Side-chain substitutions in a minibinder against dienelactone hydrolase

The starting design was a 63-residue minibinder that lay against dienelactone hydrolase from Hyphomicrobiales through its first helix, third helix and C-terminal loop. All structures and effects on binding described here were computed, and none was tested by experiment.

Target sequence: MATVIFFHSVYGLRALENEAVERVQAAGHRAFAPDLYEGLIARSIEEGFEFKDEIGWPTICERAEWALAGLPASTVLAGFSMGAGVVASLWPKRQKTAGILFLHGIATIADNARKGLPLQLHLADPDPFEPAEEVATWRQAVDRSGISADIFTYPGGGHLYTDASLPDYDAKAADLTWKRVISFLDMIDASA

Starting binder sequence: MTPEEKARAAFLELAKALKAKVRKNYGSEEILEEIDRMEREKKTAQELMAYMRRVLGPEEFAI

Predicted complex (target, then binder):
Amino acid sequence: MATVIFFHSVYGLRALENEAVERVQAAGHRAFAPDLYEGLIARSIEEGFEFKDEIGWPTICERAEWALAGLPASTVLAGFSMGAGVVASLWPKRQKTAGILFLHGIATIADNARKGLPLQLHLADPDPFEPAEEVATWRQAVDRSGISADIFTYPGGGHLYTDASLPDYDAKAADLTWKRVISFLDMIDASA
Amino acid sequence: MTPEEKARAAFLELAKALKAKVRKNYGSEEILEEIDRMEREKKTAQELMAYMRRVLGPEEFAI
Repeated sequence: MATVIFFHSVYGLRALENEAVERVQAAGHRAFAPDLYEGLIARSIEEGFEFKDEIGWPTICERAEWALAGLPASTVLAGFSMGAGVVASLWPKRQKTAGILFLHGIATIADNARKGLPLQLHLADPDPFEPAEEVATWRQAVDRSGISADIFTYPGGGHLYTDASLPDYDAKAADLTWKRVISFLDMIDASA
Repeated sequence: MTPEEKARAAFLELAKALKAKVRKNYGSEEILEEIDRMEREKKTAQELMAYMRRVLGPEEFAI
């Protein structure tokens, strides 16, 4: 049994993250999705930035760290776009994590990342909000770090193509993403 | 929608959000004018995001 924590996007905690938890649990793993916005749900990117600014980035990361405190040291750290940035903020202090899962965005690879650490990245292709040059630079950092990264890209949808409440949504890309995420957790569990 | 229409919609959505954030938090006429120039020149949302991350830092603009 693997354990995973999902950090939400700028929109807040919505059906996407709750459904991700349900999918992972149906596959025989433990999953959690903390509400870093304490009930605030954005209807637009603009409103999401408002909530993020009102709460403050340090407070968002502190809430995430607090949500991790009761979970195993091996908990897989997962994030949706903004949530990938939350993962990056926690990663340097979570050296026993069993894996990293980036959905819809890249974030800093920890300088102290354990060699061979499994990572999956899932991105739209093209991703309208993720500059291709920044992904290329990130890939070079992966190569230097010694982590074991798999990078998956998906045509057909927008930035948050797994989110059925947005125009971004692409059912085929979403279904394949979740299949690969579950396989990732199964492999982590088998290796424990 | 066509890929071109999706790309334009993404730029306009991001630009609206970023201009509101810049007006509220930074008050920079230079940045607002640059966003408007990028819109007129039909730049992509990727180009807009790269610009904003360069001038204001990456953590402010994660979605």

In binder helix 1, A17 rested on a helical target surface formed by I45, E46 and F49, while binder K21 and N25 paired with target D53. Binder A10 and L14, together with A45, Q46, M49 and A50 of helix 3, covered the target loop running from D127 to P131, and binder R53 formed salt bridges with target E130 and E134. In the C-terminal loop, A62 touched target M82, and I63 sat among target V10, I45, F49, F129 and H159. Each variant was compared with its parent, the best design up to that point.

1. The I63W variant showed greatly reduced predicted binding to the target. The terminal isoleucine had filled a largely hydrophobic site and made a backbone hydrogen bond with target V10. With tryptophan, the binder could not be placed reliably, so its new contacts were unknown. The indole ring was probably too large for the site, and I63 was retained.

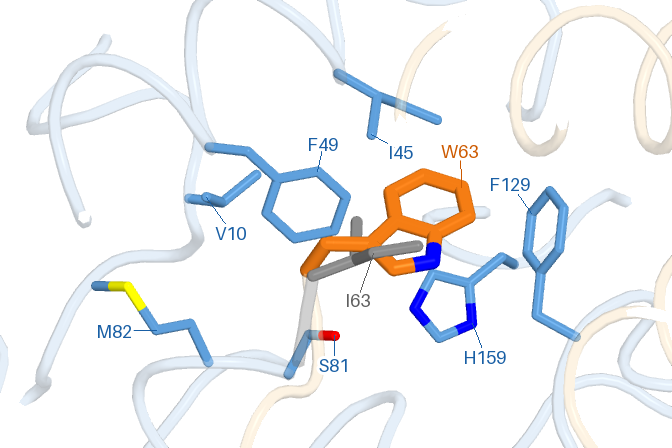
The I63W substitution, with the old side chain in gray, the new one in orange and target residues, including V10, I45, F49 and F129, in blue. Dashes in these pictures mark polar contacts in a single prediction; the text follows the consensus of the predictions, so the two can differ.

2. Binding was modeled for the K16G variant, and the result was approximate parity with the parent. The lysine in helix 1 had only grazed target E46, and glycine did the same. There was apparently little interaction to lose, and the parent was kept.

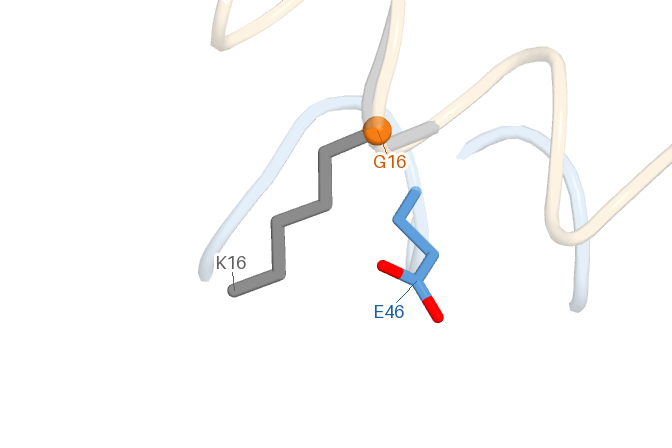
Binder K16G beside target E46.

3. The A62Y variant was predicted to engage the target more strongly than the parent did. Alanine in the C-terminal loop had reached only target M82, whereas tyrosine also met W57 and G85. Elsewhere, binder K24 gained a salt bridge with target E54 and binder E60 a backbone hydrogen bond to target K52, although binder I63 lost touch with target H159. The gain may have reflected the broader aromatic packing, these accompanying adjustments, or both. This variant became the parent.

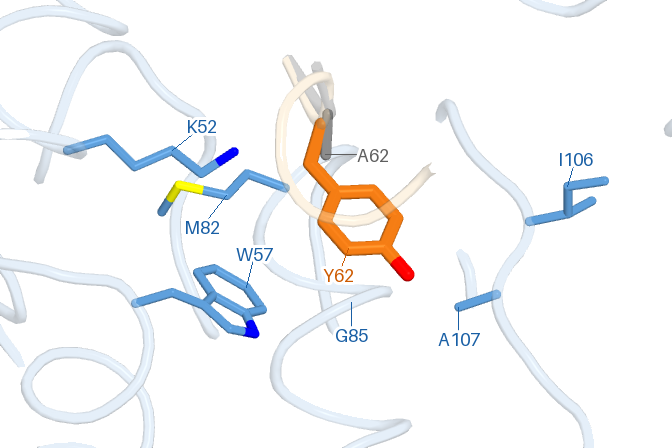
Binder A62Y with target W57, M82 and G85.

4. The R53N/I63Q variant showed far weaker computed binding and was set aside. In helix 3, asparagine replaced the salt bridges to target E130 and E134 with a hydrogen bond and packing against E134 alone. At the terminus, glutamine preserved the backbone bond to target V10 but no longer packed against V10 or F49. Lost charge pairing and a polar amide in a hydrophobic site were both plausible costs, but their shares could not be separated.

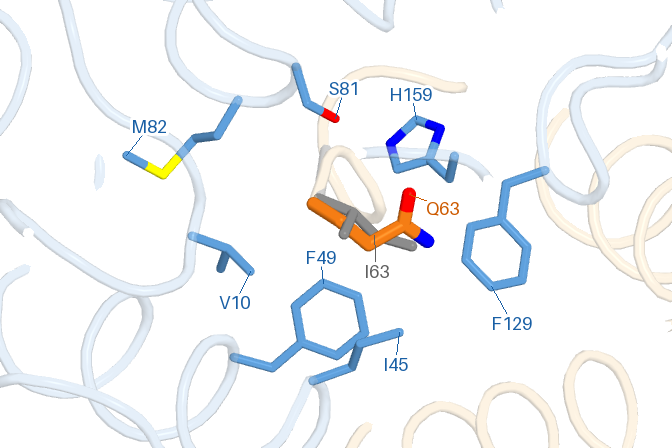
Binder I63Q among target V10, I45, F49 and F129.

5. For the R53N/I63F variant, the predicted result was a loss of binding relative to the parent, which was retained. Binder N53 again hydrogen-bonded to target E134 in place of the salt bridges. Phenylalanine kept contact with target I45, F49 and F129, and held the backbone bond to V10 without packing against it. The loss was milder than with R53N/I63Q, suggesting that position 63 preferred a hydrophobic side chain to a polar one.

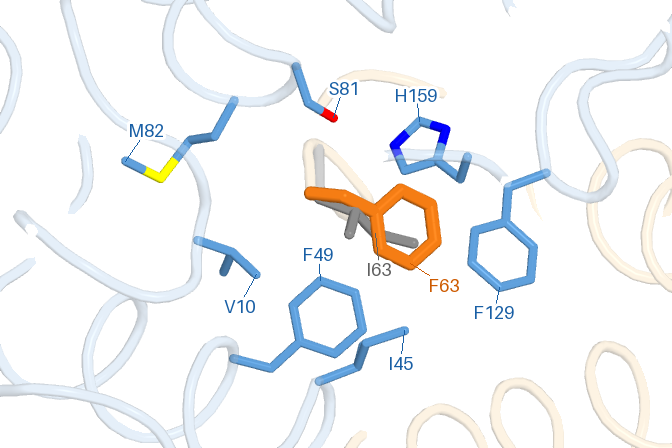
Binder I63F among target V10, I45, F49 and F129.

6. The K24R/M52A variant engaged the target more strongly in the model than the parent did. In helix 1, position 24 exchanged a salt bridge with target E54 for one with D53 and packed against E50. Binder position 52 made no lasting target contact as either methionine or alanine. New contacts also joined binder K16, F61 and I63 to target E46, F49 and S81, respectively. Neither substitution could be credited alone, and both were carried forward.

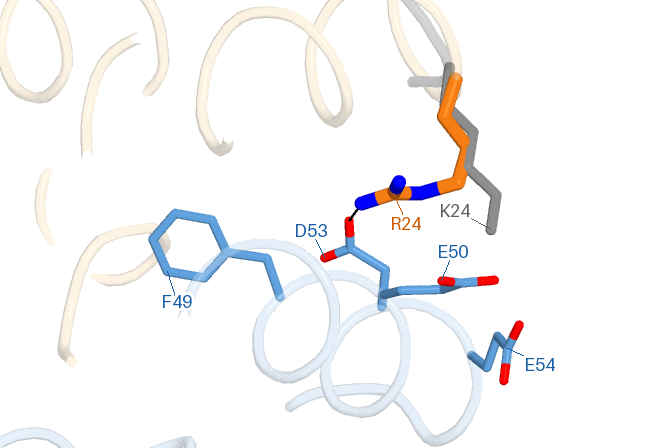
Binder K24R near target E50, D53 and E54.

7. The Y62G variant showed essentially unchanged predicted binding. Glycine gave up the packing against target W57, M82 and G85 and merely brushed K52, S81 and M82. Binder E60 was no longer close to the like charge of target D53, which may have offered some compensation. The ring thus appeared dispensable in this background, although the parent kept Y62.

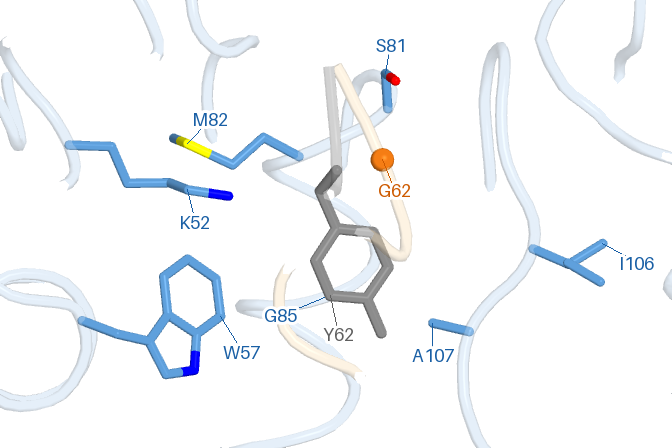
Binder Y62G with target K52, W57, S81, M82 and G85.

8. When binding was computed for the K16E/Q46K variant, the result was a large loss relative to the parent. Binder Q46 in helix 3 had hydrogen-bonded to the backbone of target D127, E130 and A132. Lysine lost these bonds while keeping the packing and the main-chain bond to target P128. At binder position 16, glutamate made only marginal contact with target E46, against which lysine had packed. Both changes could have contributed, and neither was kept.

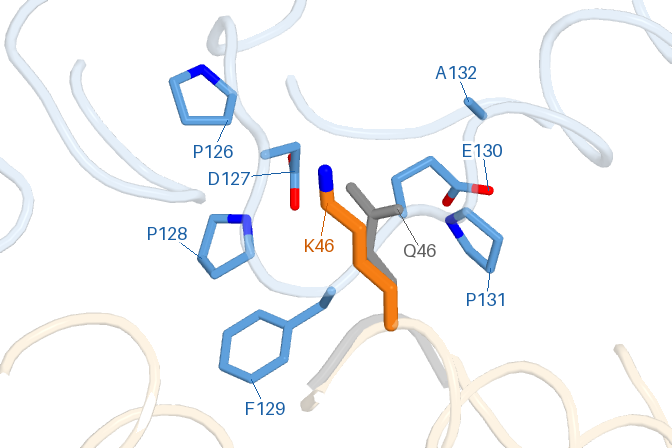
The Q46K substitution of K16E/Q46K against target residues P126 to A132.

9. The Q46K variant was predicted to engage the target less strongly than the parent did, and was not adopted. The hydrogen bonds to target D127, E130 and A132 again disappeared while the residue's packing persisted. A glutamine amide can both donate and accept hydrogen bonds, which probably suited this stretch of backbone better than lysine could. The larger loss in variant 8 implied an added cost from K16E, perhaps through repulsion by target E46.

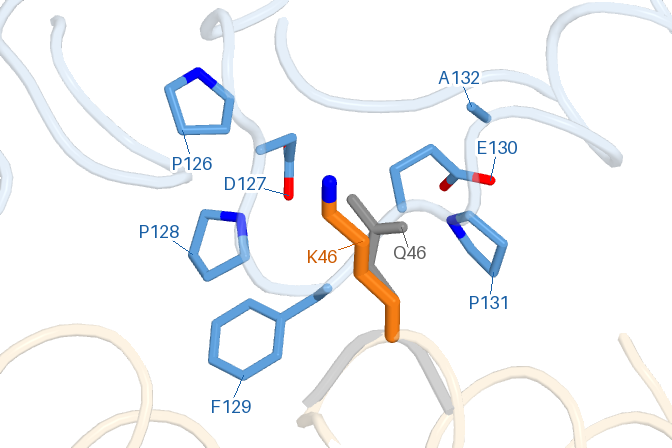
Binder Q46K with target D127, P128, E130, P131 and A132.

10. The A17V variant showed sharply reduced binding in the model. Valine touched the same target residues as alanine, I45, E46 and F49, but contacts farther along helix 1 were lost: binder A20 with target E46, binder R24 with target E50, and the hydrogen bond from binder N25 to target D53. The branched side chain probably wedged the closely packed helices apart. Alanine was retained.

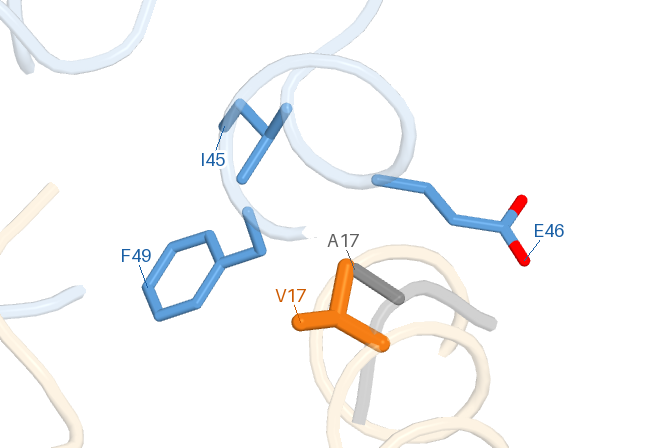
Binder A17V facing target I45, E46 and F49.

11. Binding was estimated for the F61V variant, and the result was a gain over the parent. Phenylalanine in the C-terminal loop had lain against target F49, whereas valine scarcely reached F49 or K52. Binder L18 now packed against target F49, although binder K21 came near the like charge of target K52. The smaller residue may have let helix 1 settle more favorably around the target's aromatic ring. This variant became the parent.

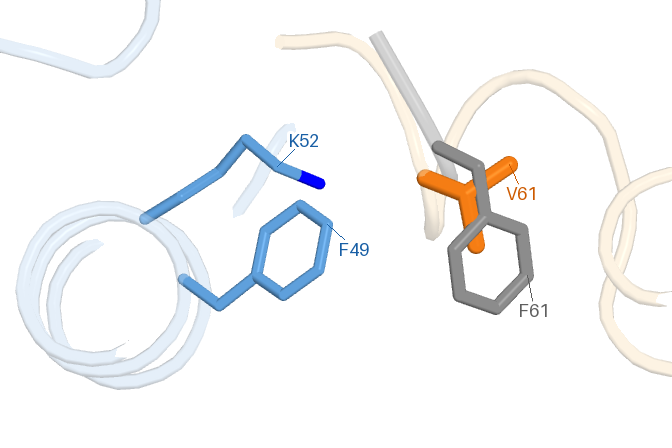
Binder F61V beside target F49 and K52.

12. The K16R/Y62A variant was expected to engage the target about as strongly as the parent did. Arginine lost the packing and salt bridge that binder K16 made with target E46 in this parent. Alanine at position 62 gave up target W57 and G85, kept M82 and made a backbone hydrogen bond to K52. The contacts did not fully explain why these losses cost so little, and the parent was unchanged.

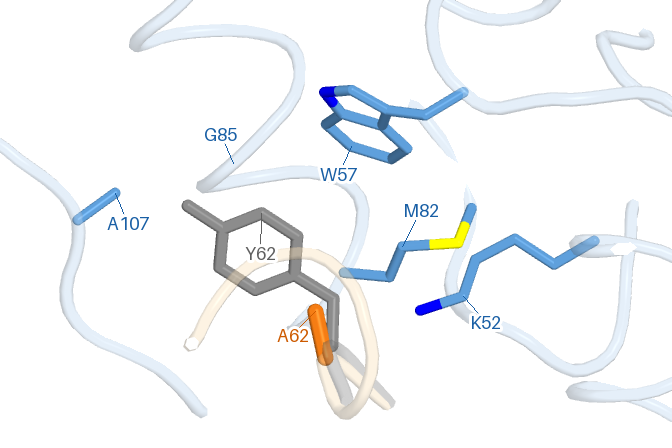
Binder Y62A with target K52, W57, M82 and G85.

13. The R53Y/Y62E variant showed much poorer predicted binding and was not kept. No dependable bound arrangement emerged, so only the old contacts could guide interpretation. R53Y removed the positive charge that had paired with target E130 and E134, while Y62E introduced a carboxylate where a ring had packed against target W57 and M82. Either change could have been responsible.

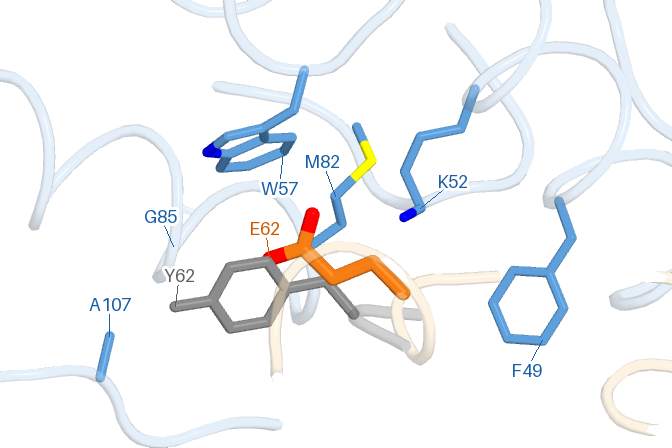
Binder Y62E, laid onto the parent's pose, near target K52, W57, M82 and G85.

14. For the A20T variant, the computed result was binding on a par with the parent. Threonine in helix 1 preserved alanine's packing against target E46 and added a hydrogen bond to it, but binder R24 lost its salt bridge with target D53. One polar interaction may have offset the other, and A20 stayed.

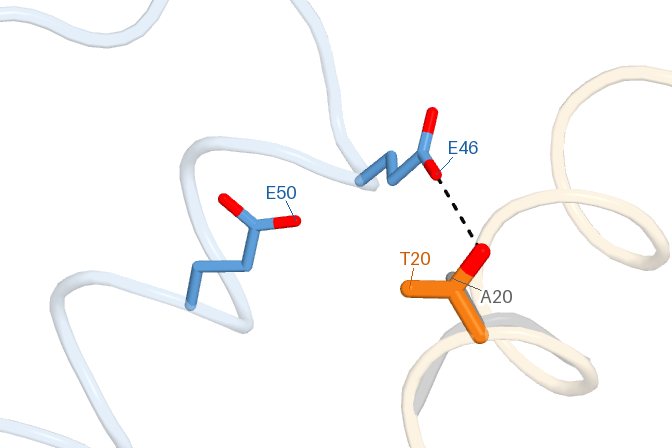
Binder A20T near target E46 and E50.

15. The E13Q variant engaged the target about as strongly in the model as the parent did. Glutamate and glutamine both rested against target I45 from helix 1. This contact seemed to depend on the similar shape of the two side chains more than on charge. The substitution was not carried forward.

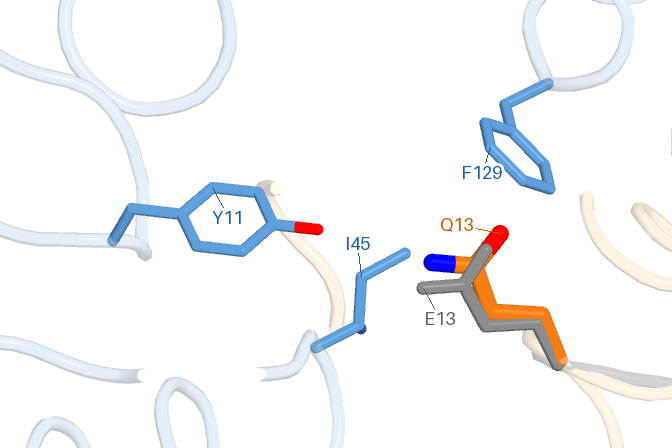
Binder E13Q with target Y11, I45 and F129.

16. The K6E variant showed little change in predicted binding, and the parent was kept. Lysine near the start of helix 1 had only skimmed target G156, and glutamate made no persistent contact. Binder A45 and M49 lost contact with target P128 and P131, respectively, without an evident penalty. Position 6 was probably too peripheral for charge reversal to matter.

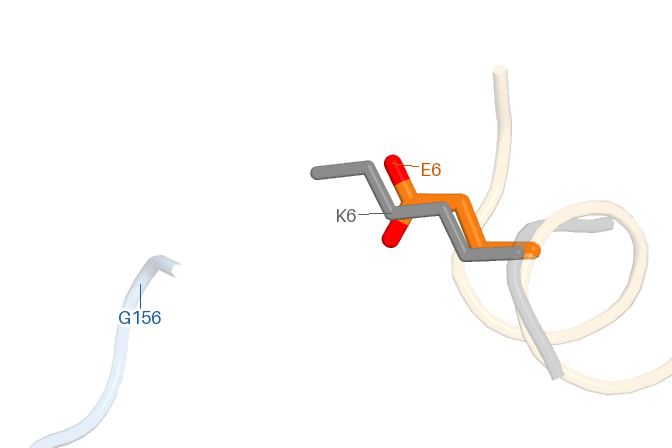
Binder K6E near target G156.

17. Binding was modeled for the R24K variant, and the result was near parity with the parent, which retained R24. Arginine had packed against target E50 and paired with D53, whereas lysine had no stable partner. The arginine contacts therefore seemed unnecessary in this background. M52A may have contributed to the gain in variant 6, but it was never examined alone.

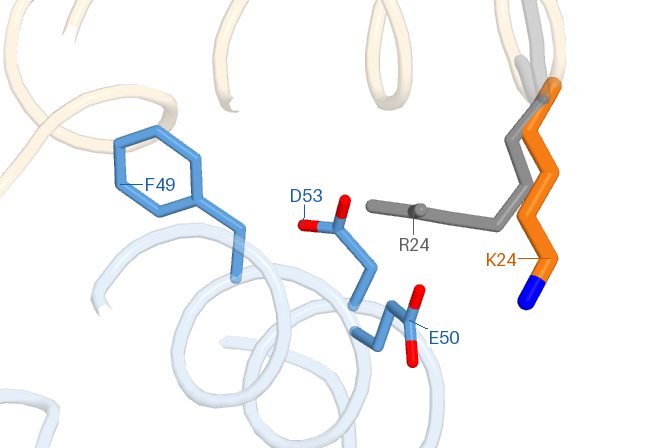
Binder R24K near target F49, E50 and D53.

18. The E59D variant was predicted to engage the target about as strongly as the parent did. Aspartate in the C-terminal loop kept the backbone hydrogen bond to target K52 and the packing against W57, and added a hydrogen bond to W57. The new bond brought no clear benefit, possibly because it only replaced bonds to water. E59 was retained.

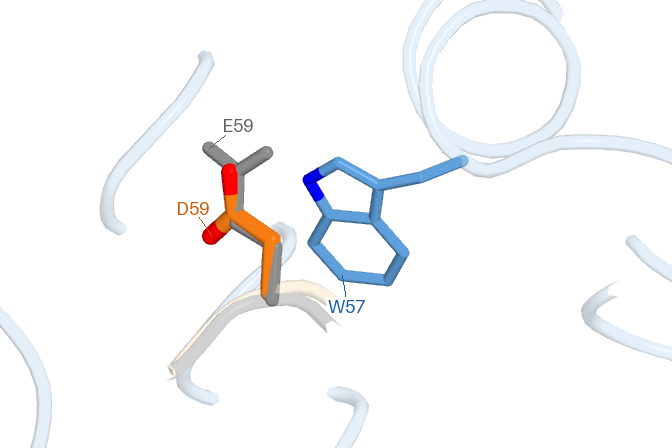
Binder E59D beside target W57.

The best design in the series was variant 11, which carried K24R/M52A/F61V/A62Y relative to the start. It was predicted to bind far better than the starting design, and its interface was modeled with confidence.

Final binder sequence: MTPEEKARAAFLELAKALKAKVRRNYGSEEILEEIDRMEREKKTAQELMAYARRVLGPEEVYI

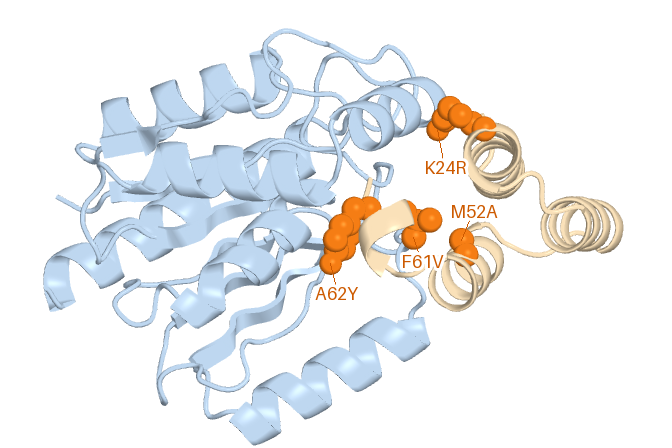
The final complex, with the target in pale blue, the binder in pale orange and the side chains that differ from the start as orange spheres.

Overall, the predictions favored a binder that fitted closely around target I45, F49 and F129 and supplied polar partners along target D127 to E134. Binder position 17 needed to be small, since even valine was costly. Position 46 favored glutamine, whose amide bonded to the target backbone. Position 63 was best served by isoleucine, a medium-sized hydrophobic residue. Arginine at position 53 suited target E130 and E134, although every variant that replaced it also carried a second substitution.

In the binder's loop, the predictions preferred valine to phenylalanine at position 61. Tyrosine at position 62 helped in the starting background, but small residues were tolerated there later. Binder positions 6, 13, 20, 24 and 59 accepted the single substitutions tried, and added hydrogen bonds at 20 and 59 gave no computed advantage. The changes to avoid, on these predictions, were extra bulk at 17, lysine at 46, tryptophan or a polar residue at 63 and, less certainly, loss of the positive charge at 53 or an acidic residue at 16 or 62.